Side-chain replacements in a nanobody directed at a DUF4258 protein

The target is a bacterial DUF4258 domain-containing protein, or possibly one domain of it.

Target sequence: MKIKFSRHAARRAKLYGIQLSVVEQIIRETNLIIGDQEIIRHIPDMNYPVKIVVAVKNELITVITNYPLKKGT

Starting nanobody, numbered sequentially rather than by an antibody scheme: QVQLVESGGGVVQAGGSLRLSCAASGSDGIIIKMAWYRQAPGNVRRLVAAIRVLTGEINYEDSVRGRFTISRDNAENTVSLQMNSLKPEDTAIYYCNVAFYDEDEGRFLNSWGQGTQVTVSS

In silico complex, binder last:
Amino acid sequence: MKIKFSRHAARRAKLYGIQLSVVEQIIRETNLIIGDQEIIRHIPDMNYPVKIVVAVKNELITVITNYPLKKGT
Amino acid sequence: QVQLVESGGGVVQAGGSLRLSCAASGSDGIIIKMAWYRQAPGNVRRLVAAIRVLTGEINYEDSVRGRFTISRDNAENTVSLQMNSLKPEDTAIYYCNVAFYDEDEGRFLNSWGQGTQVTVSS
């Protein structure tokens, strides 16, 4: 399994204080299928759950973006 | 929204070359894949070539492999299709396609160009 962050995903993670190592751990623990997918997880040190958008092909997982889902209902 | 403008189609003799270009405008989404499709008269629209933006992975339809080259310009969000050794069978309307993720809508979306005609005469 190989995980690659897009430049956009890395920039968003820095902006929002999302640790890339935590995103990687979430991805490794999640049952993913081939294709484009979304993951929503609560990260204990953050006020909001984080959405992680990935593209999965074979052994490669590309993180397209990641950002907190702030309540805006 | 991503708007697409295609150019470069026309009429060419068999064995000739054409270069198609597609400029994507709009900043609302993260582009995942840029592709060219074609539709010959009486047929369904079929993939010709695609490039996945984040990995650079390229896929070609078997019938165009070695003759067509897809490329992308990061700075201009432009995808091009260099078509060499054209055959009458390549005659079709060619469509640009962009797949993207829209963070505001929280979903995967596609945009399509209006198409450009390519006609290859014997």

All structures and changes in binding described here are computed predictions, and none has been confirmed by measurement.

1. The first step combines Ile30Val and Phe108Asp. In the starting binder, Ile30 of CDR1 rests against target His8, Ile64 and Thr65, and Phe108 of CDR3 covers target Asp36, Gln37 and Val53. The variant is probably a far worse binder, and it is set aside. No reliable complex emerges. Valine shortens a packing side chain, and aspartate puts negative charge beside target Asp36, so either could be responsible.

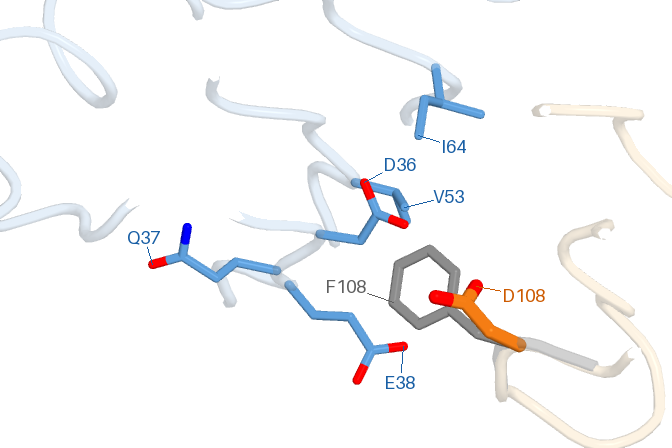
Phe108Asp overlaid on the earlier pose near target Asp36, Gln37 and Val53, with the old side chain gray, the new one orange and target residues blue. The close-ups each come from a single predicted structure, whose polar contacts are dashed; only those that persist from model to model count as bonds in the text.

2. Arg52Phe, Glu103Pro and Gly106Asn come next. Binder Arg52, in CDR2, forms a salt bridge with target Asp36. In CDR3, Glu103 pairs with target Arg12, hydrogen-bonds to His8 and Thr65, and lies against Thr65 and Tyr67, while Gly106 grazes target Glu38, Lys51 and Tyr67. This set is predicted to underperform the starting design badly and is dropped. Its placement is uncertain, plausibly because charge pairs are lost and proline constrains the loop.

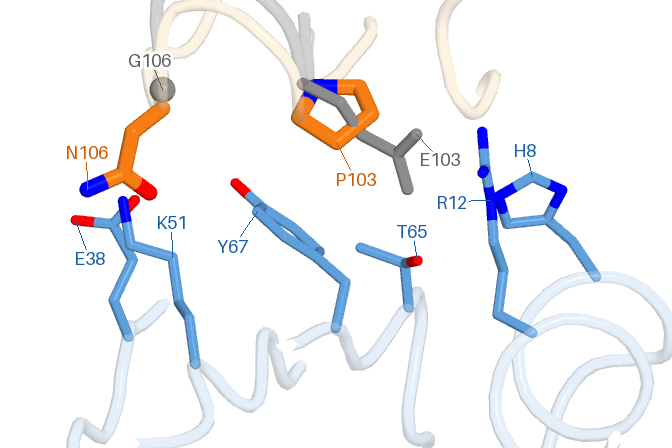
Glu103Pro and Gly106Asn overlaid on the earlier pose, near target His8, Arg12, Lys51 and Tyr67.

3. Leu54Phe alters a CDR2 residue that sits against target Ser6, Thr62 and Ile64. Following this replacement, predicted binding is enhanced, and the variant becomes the best design so far. Phe54 touches the same residues, so its broader ring probably covers the patch more fully. Elsewhere, binder Thr55 comes to rest on target Lys57, and binder Phe108 loses touch with target Gln37.

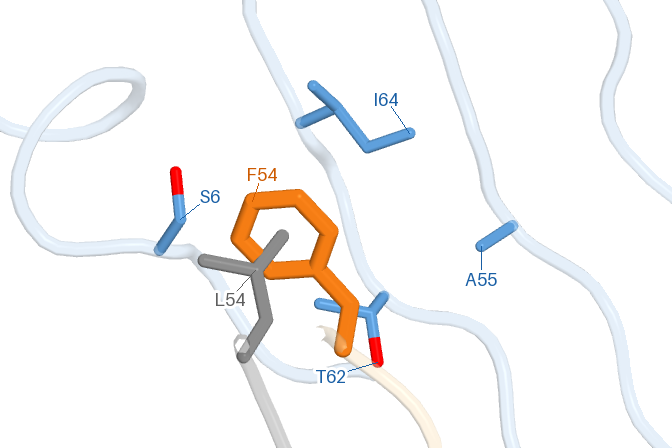
Leu54Phe beside target Ser6, Thr62 and Ile64.

4. Phe54Leu is combined with Glu103Pro and Arg107Pro. Binder Phe54 covers target Ser6, Thr62 and Ile64, Glu103 holds its network around target His8 and Arg12, and Arg107 in CDR3 has no lasting contact. The variant is expected to bind much less tightly than the best design so far and is discarded. It finds no dependable pose. Leucine served at position 54 in the starting design, so suspicion falls mainly on the prolines.

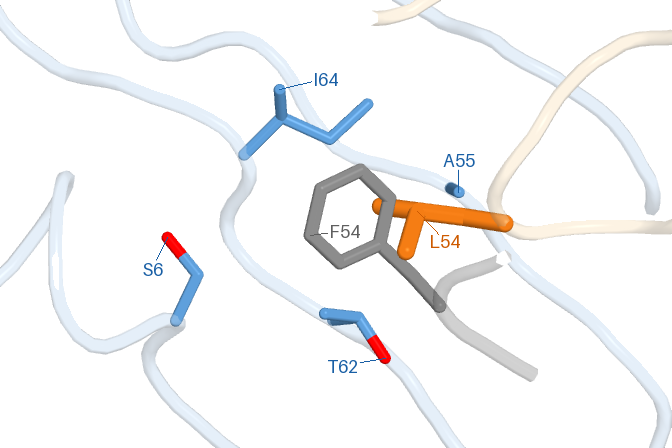
Phe54Leu near target Ser6, Thr62 and Ile64.

5. Glu103Gln is made alone, on the binder residue that bonds to target His8, Arg12 and Thr65 and leans on Tyr67. Predicted binding worsens sharply, and glutamate stays. Gln103 still hydrogen-bonds to target Thr65 and touches Tyr67, but the salt bridge to Arg12 and the hydrogen bond to His8 disappear. Because glutamine is nearly the same size and shape as glutamate, the negative carboxylate appears to be what this site requires.

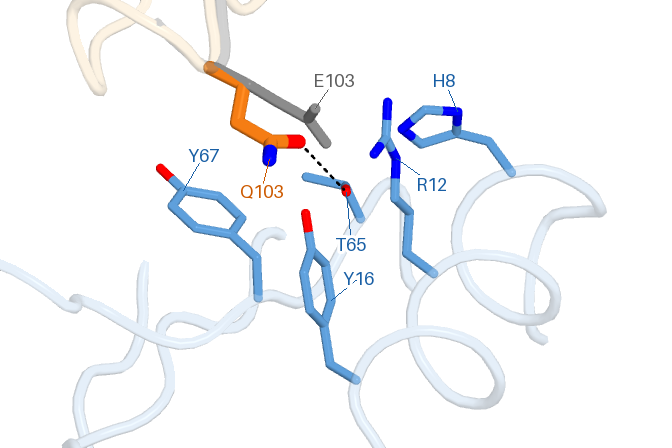
Glu103Gln among target His8, Arg12, Thr65 and Tyr67.

6. This step joins Arg52Ser, Glu57Gln and Glu103Lys. Binder Arg52 pairs with target Asp36, Glu57 of CDR2 lies against target Lys57, and Glu103 pairs with target Arg12. The result is probably a much weaker binder and is not kept. The model cannot place it with confidence. Lysine facing target Arg12 would turn attraction into repulsion, although the accompanying losses of charge may also count.

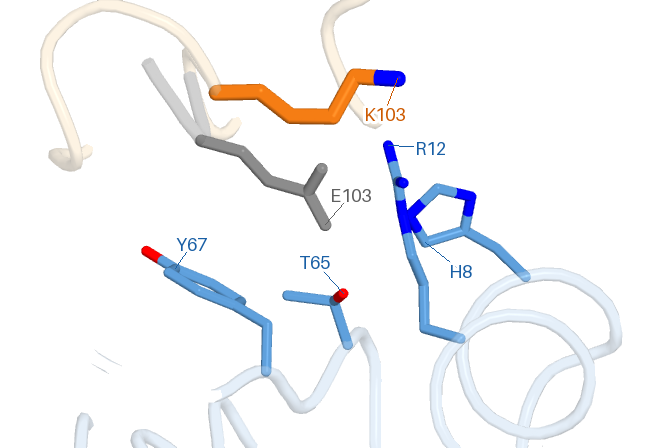
Glu103Lys overlaid on the earlier pose near target His8, Arg12, Thr65 and Tyr67.

7. Lys33Arg changes a CDR1 residue that makes no steady contact with the target. The variant is predicted roughly to match the best design so far, which retains lysine. Arg33 also finds no regular partner, and exchanging one positive side chain for another seems to matter little in this setting.

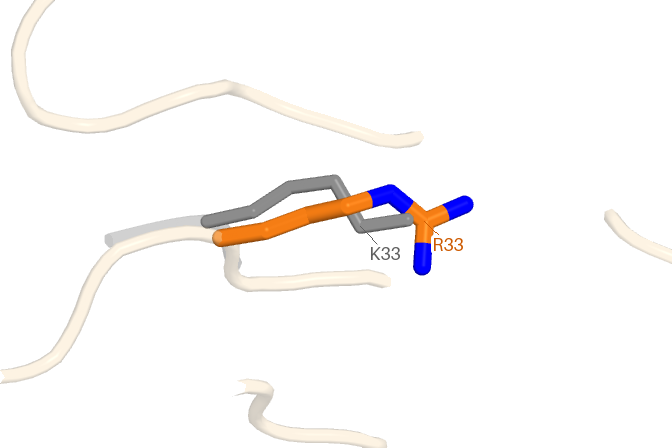
Lys33Arg, with no target residue close enough to be drawn.

8. Glu103Leu, Gly106His and Phe108Gln all fall in CDR3. Binder Glu103 engages target His8 and Arg12, the Gly106 backbone now hydrogen-bonds to target Lys51, and Phe108 lies over target Asp36, Glu38 and Val53. Following these replacements, predicted binding is greatly reduced, and none is retained. No trustworthy complex is obtained. Losing the carboxylate could suffice, as step 5 suggests, so little is learned about the other positions.

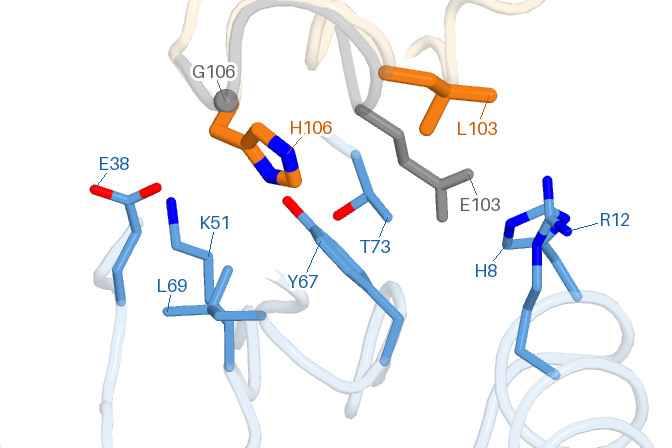
Glu103Leu and Gly106His overlaid on the earlier pose near target His8, Arg12, Glu38, Lys51 and Tyr67.

9. Ile32Asn replaces a CDR1 side chain that rests on target Ile64. The variant is expected to bind less tightly, so isoleucine remains. Asn32 gains a hydrogen bond to target Asp36 but gives up Ile64. Binder Gly106 also loses its bond to target Lys51, and Phe108 its contact with target Glu38. A new hydrogen bond, which must compete with water, apparently does not repay the lost hydrophobic packing and the disturbance to CDR3.

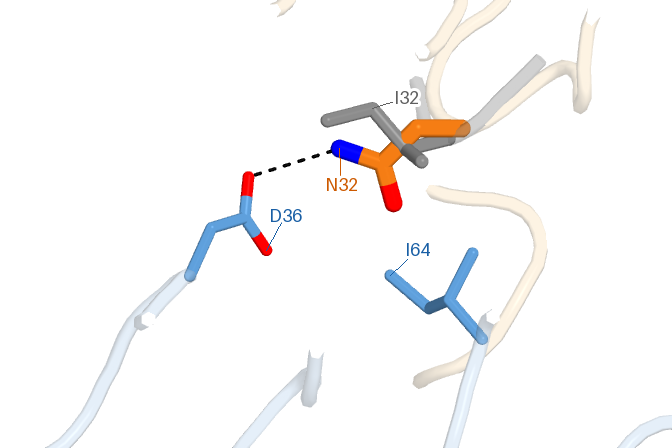
Ile32Asn near target Asp36 and Ile64.

10. Glu57Asp shortens the acidic binder side chain that lies against target Lys57. Predicted binding holds about level, and glutamate is kept. Asp57 preserves the contact and forms a salt bridge with the lysine. The flexible lysine can presumably accommodate either length of acid, leaving little net advantage.

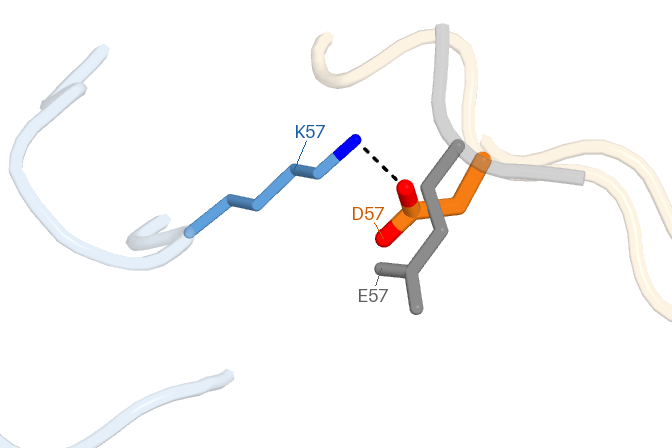
Glu57Asp beside target Lys57.

11. Arg52Asp is paired with Ala99Lys. Binder Arg52 bridges to target Asp36, whereas Ala99 in CDR3 has no regular contact. This is probably a better binder, and it becomes the best design so far. Asp52 now pairs with target Lys57, and Lys99 takes over target Asp36. Binder Phe108 also trades contact with target Glu38 for Gln37. The likely benefit is an added charge pair with Asp36 still satisfied, though neither replacement is tested alone.

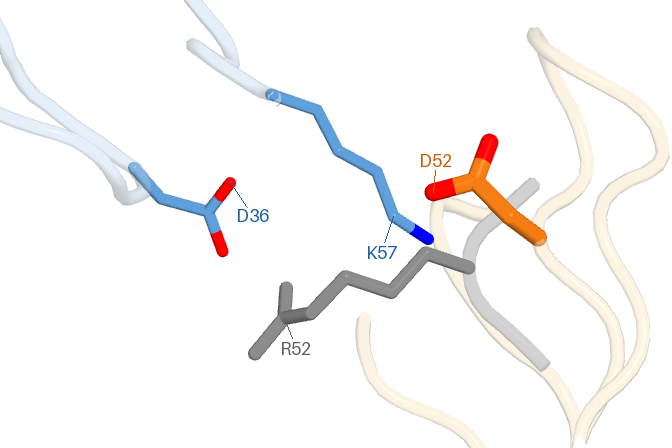
Arg52Asp with target Asp36 and Lys57.

12. Glu103Trp and Phe108Trp are introduced together. Binder Glu103 bonds to target His8, Arg12 and Thr65, and Phe108 covers target Asp36, Gln37 and Val53. The pair is predicted to fall far short of the best design so far and is dropped. No convincing pose results. The missing carboxylate is a likely cause, and the bulky indole rings may also crowd the interface.

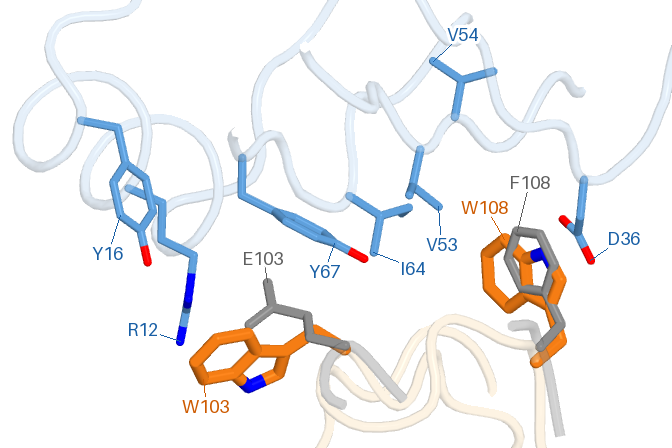
Glu103Trp and Phe108Trp near target Arg12, Asp36, Val53 and Tyr67.

13. Phe54Leu and Glu57Val both affect CDR2. Binder Phe54 sits on target Ser6, Thr62 and Ile64, and Glu57 at this stage forms a salt bridge with target Lys57. Following these replacements, predicted binding is reduced, and both are rejected. Leu54 keeps Thr62 and Ile64 but no longer reaches Ser6, and Val57 only brushes the lysine. Binder Phe108 exchanges contact with target Gln37 for Ile64. Thinner packing and the lost charge pair may both contribute.

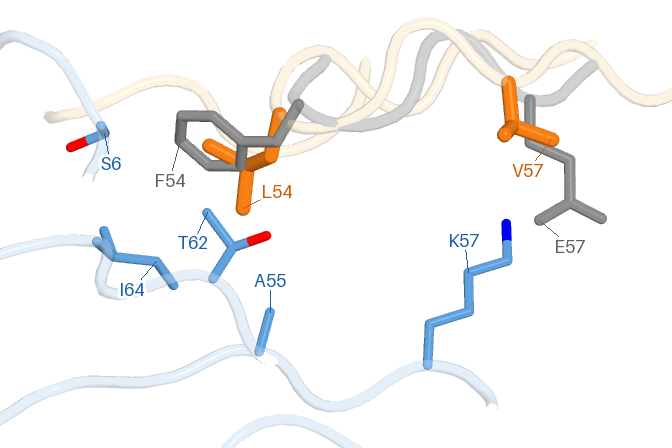
Phe54Leu and Glu57Val near target Ser6, Lys57, Thr62 and Ile64.

14. The next set is Ile30Gly, Thr55Ile and Glu103Lys. Binder Ile30 contacts target His8, Ile64 and Thr65, Thr55 in CDR2 lightly touches target Lys57 and Leu60, and Glu103 pairs with target Arg12. The variant is expected to bind far less tightly and is set aside. Its position on the target is unresolved. Glycine removes a packing side chain and lysine reverses an important charge, so the effect of Ile55 cannot be read.

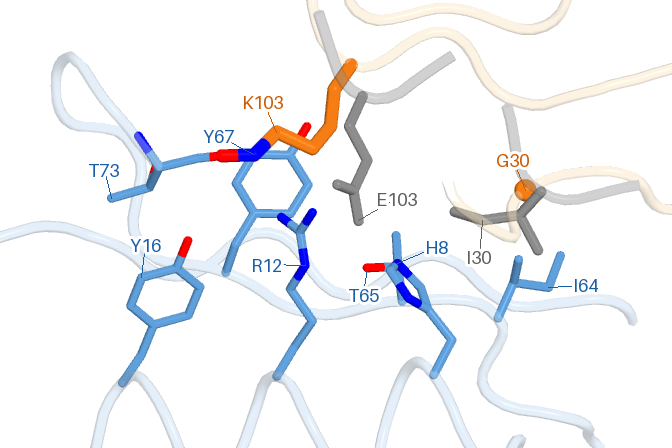
Ile30Gly and Glu103Lys near target His8, Arg12, Ile64 and Thr65.

15. Lys33Arg is tried again, now in a binder carrying Asp52 and Lys99. Lys33 still has no steady target contact. Predicted binding improves, giving a new best design so far. Arg33 forms a salt bridge with target Asp36, which it did not do in step 7. A plausible explanation is that binder Arg52 previously occupied that approach to Asp36. The value of a replacement can thus depend on its neighbours.

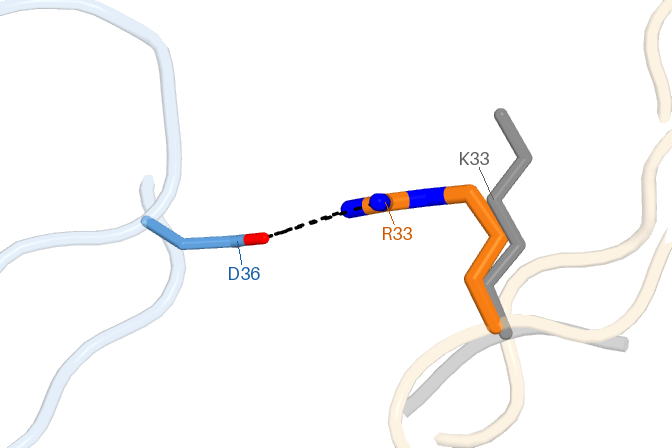
Lys33Arg beside target Asp36.

16. Asp28Gly, Thr55Asp and Phe100Tyr come together. Binder Thr55 rests on target Leu60, while Asp28 in CDR1 and Phe100 in CDR3 have no persistent contacts. The variant is probably a better binder, and all three replacements are carried forward. Asp55 joins binder Asp52 and Glu57 in pairing with target Lys57, whereas Gly28 and Tyr100 remain without regular partners. The new salt bridge is the most visible explanation, but indirect effects on loop shape cannot be excluded.

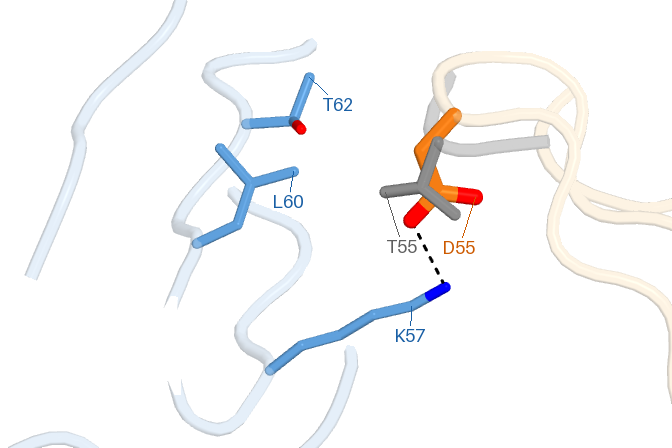
Thr55Asp near target Lys57, Leu60 and Thr62.

17. This step makes Ile30Thr, Glu57Leu and Phe108Tyr. Binder Ile30 lies against target His8, Ile64 and Thr65, Glu57 pairs with target Lys57, and Phe108 covers target Asp36, Gln37 and Val53. The set is predicted to underperform the best design so far by a wide margin and is discarded. No reliable pose is found, even with Glu103 intact. Adding hydroxyl groups at packing positions while removing a salt bridge may be too costly, though the shares are unknown.

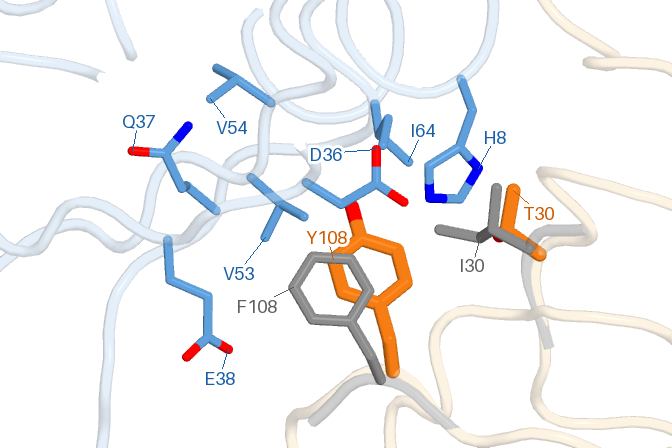
Ile30Thr and Phe108Tyr overlaid on the earlier pose near target His8, Asp36, Val53 and Ile64.

18. Asp52Tyr, Asp55Trp and Glu57Trp replace the CDR2 acids that pair with target Lys57. Following these replacements, predicted binding is greatly reduced, and the acids stay. Tyr52 only skims Lys57. Trp55 spreads over target Lys4, Leu60 and Thr62 and hydrogen-bonds to Thr62, while Trp57 lies on target Lys57 and Leu60. Binder Glu103 gains packing against target His8, but Arg33 loses its bridge to target Asp36. The added aromatic contact apparently cannot make up for the lost charge pairs.

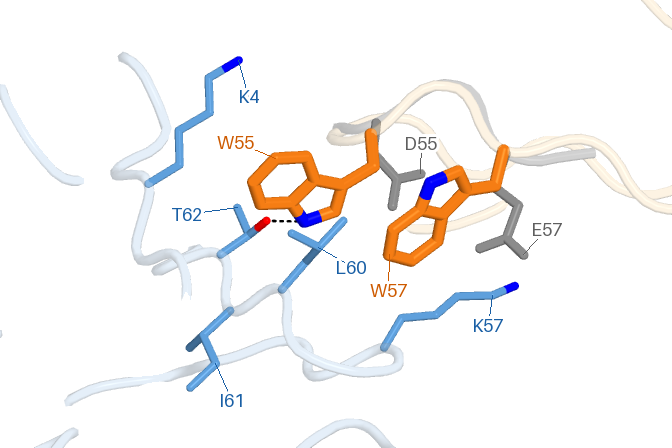
Asp55Trp and Glu57Trp near target Lys4, Lys57, Leu60 and Thr62.

The best design overall is the one from step 16. It carries Asp28Gly, Lys33Arg, Arg52Asp, Leu54Phe, Thr55Asp, Ala99Lys and Phe100Tyr, has a confidently modelled interface, and is predicted to bind far better than the starting nanobody.

Final sequence: QVQLVESGGGVVQAGGSLRLSCAASGSGGIIIRMAWYRQAPGNVRRLVAAIDVFDGEINYEDSVRGRFTISRDNAENTVSLQMNSLKPEDTAIYYCNVKYYDEDEGRFLNSWGQGTQVTVSS

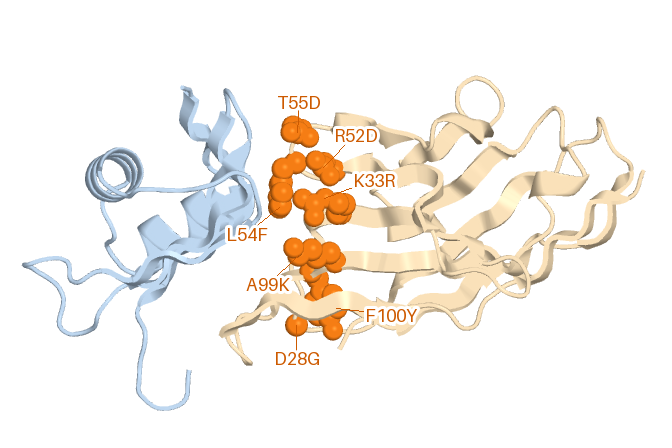
The final complex, with the target pale blue, the binder pale orange and side chains that differ from the start shown as orange spheres.

Against this target, the predictions favor well-placed complementary charges around hydrophobic packing. The clearest preference is for glutamate at binder position 103, facing His8 and Arg12 on the target helix, where even glutamine is predicted to be very costly. Target Lys57 is best met by acids at binder positions 52, 55 and 57, with either aspartate or glutamate serving at 57. Target Asp36 is best met by binder Arg33 and Lys99, with the gain from Arg33 appearing only after the replacements at 52 and 99.

For packing, the predictions favor phenylalanine at binder position 54, over target Ser6, Thr62 and Ile64, and isoleucine at 32, also against Ile64. Binder Ile30 and Phe108 seem worth keeping, although they are changed only alongside other residues. Binder Tyr101 is never varied, but in the final model it hydrogen-bonds to target Glu38, Lys51 and Tyr67 and lies over Val53 and Thr65, while the Gly106 backbone also bonds to target Lys51.

The predictions argue against removing or reversing the charge at binder position 103, exchanging the packing of Ile32 for a polar contact, and replacing the CDR2 acids together with large aromatic side chains.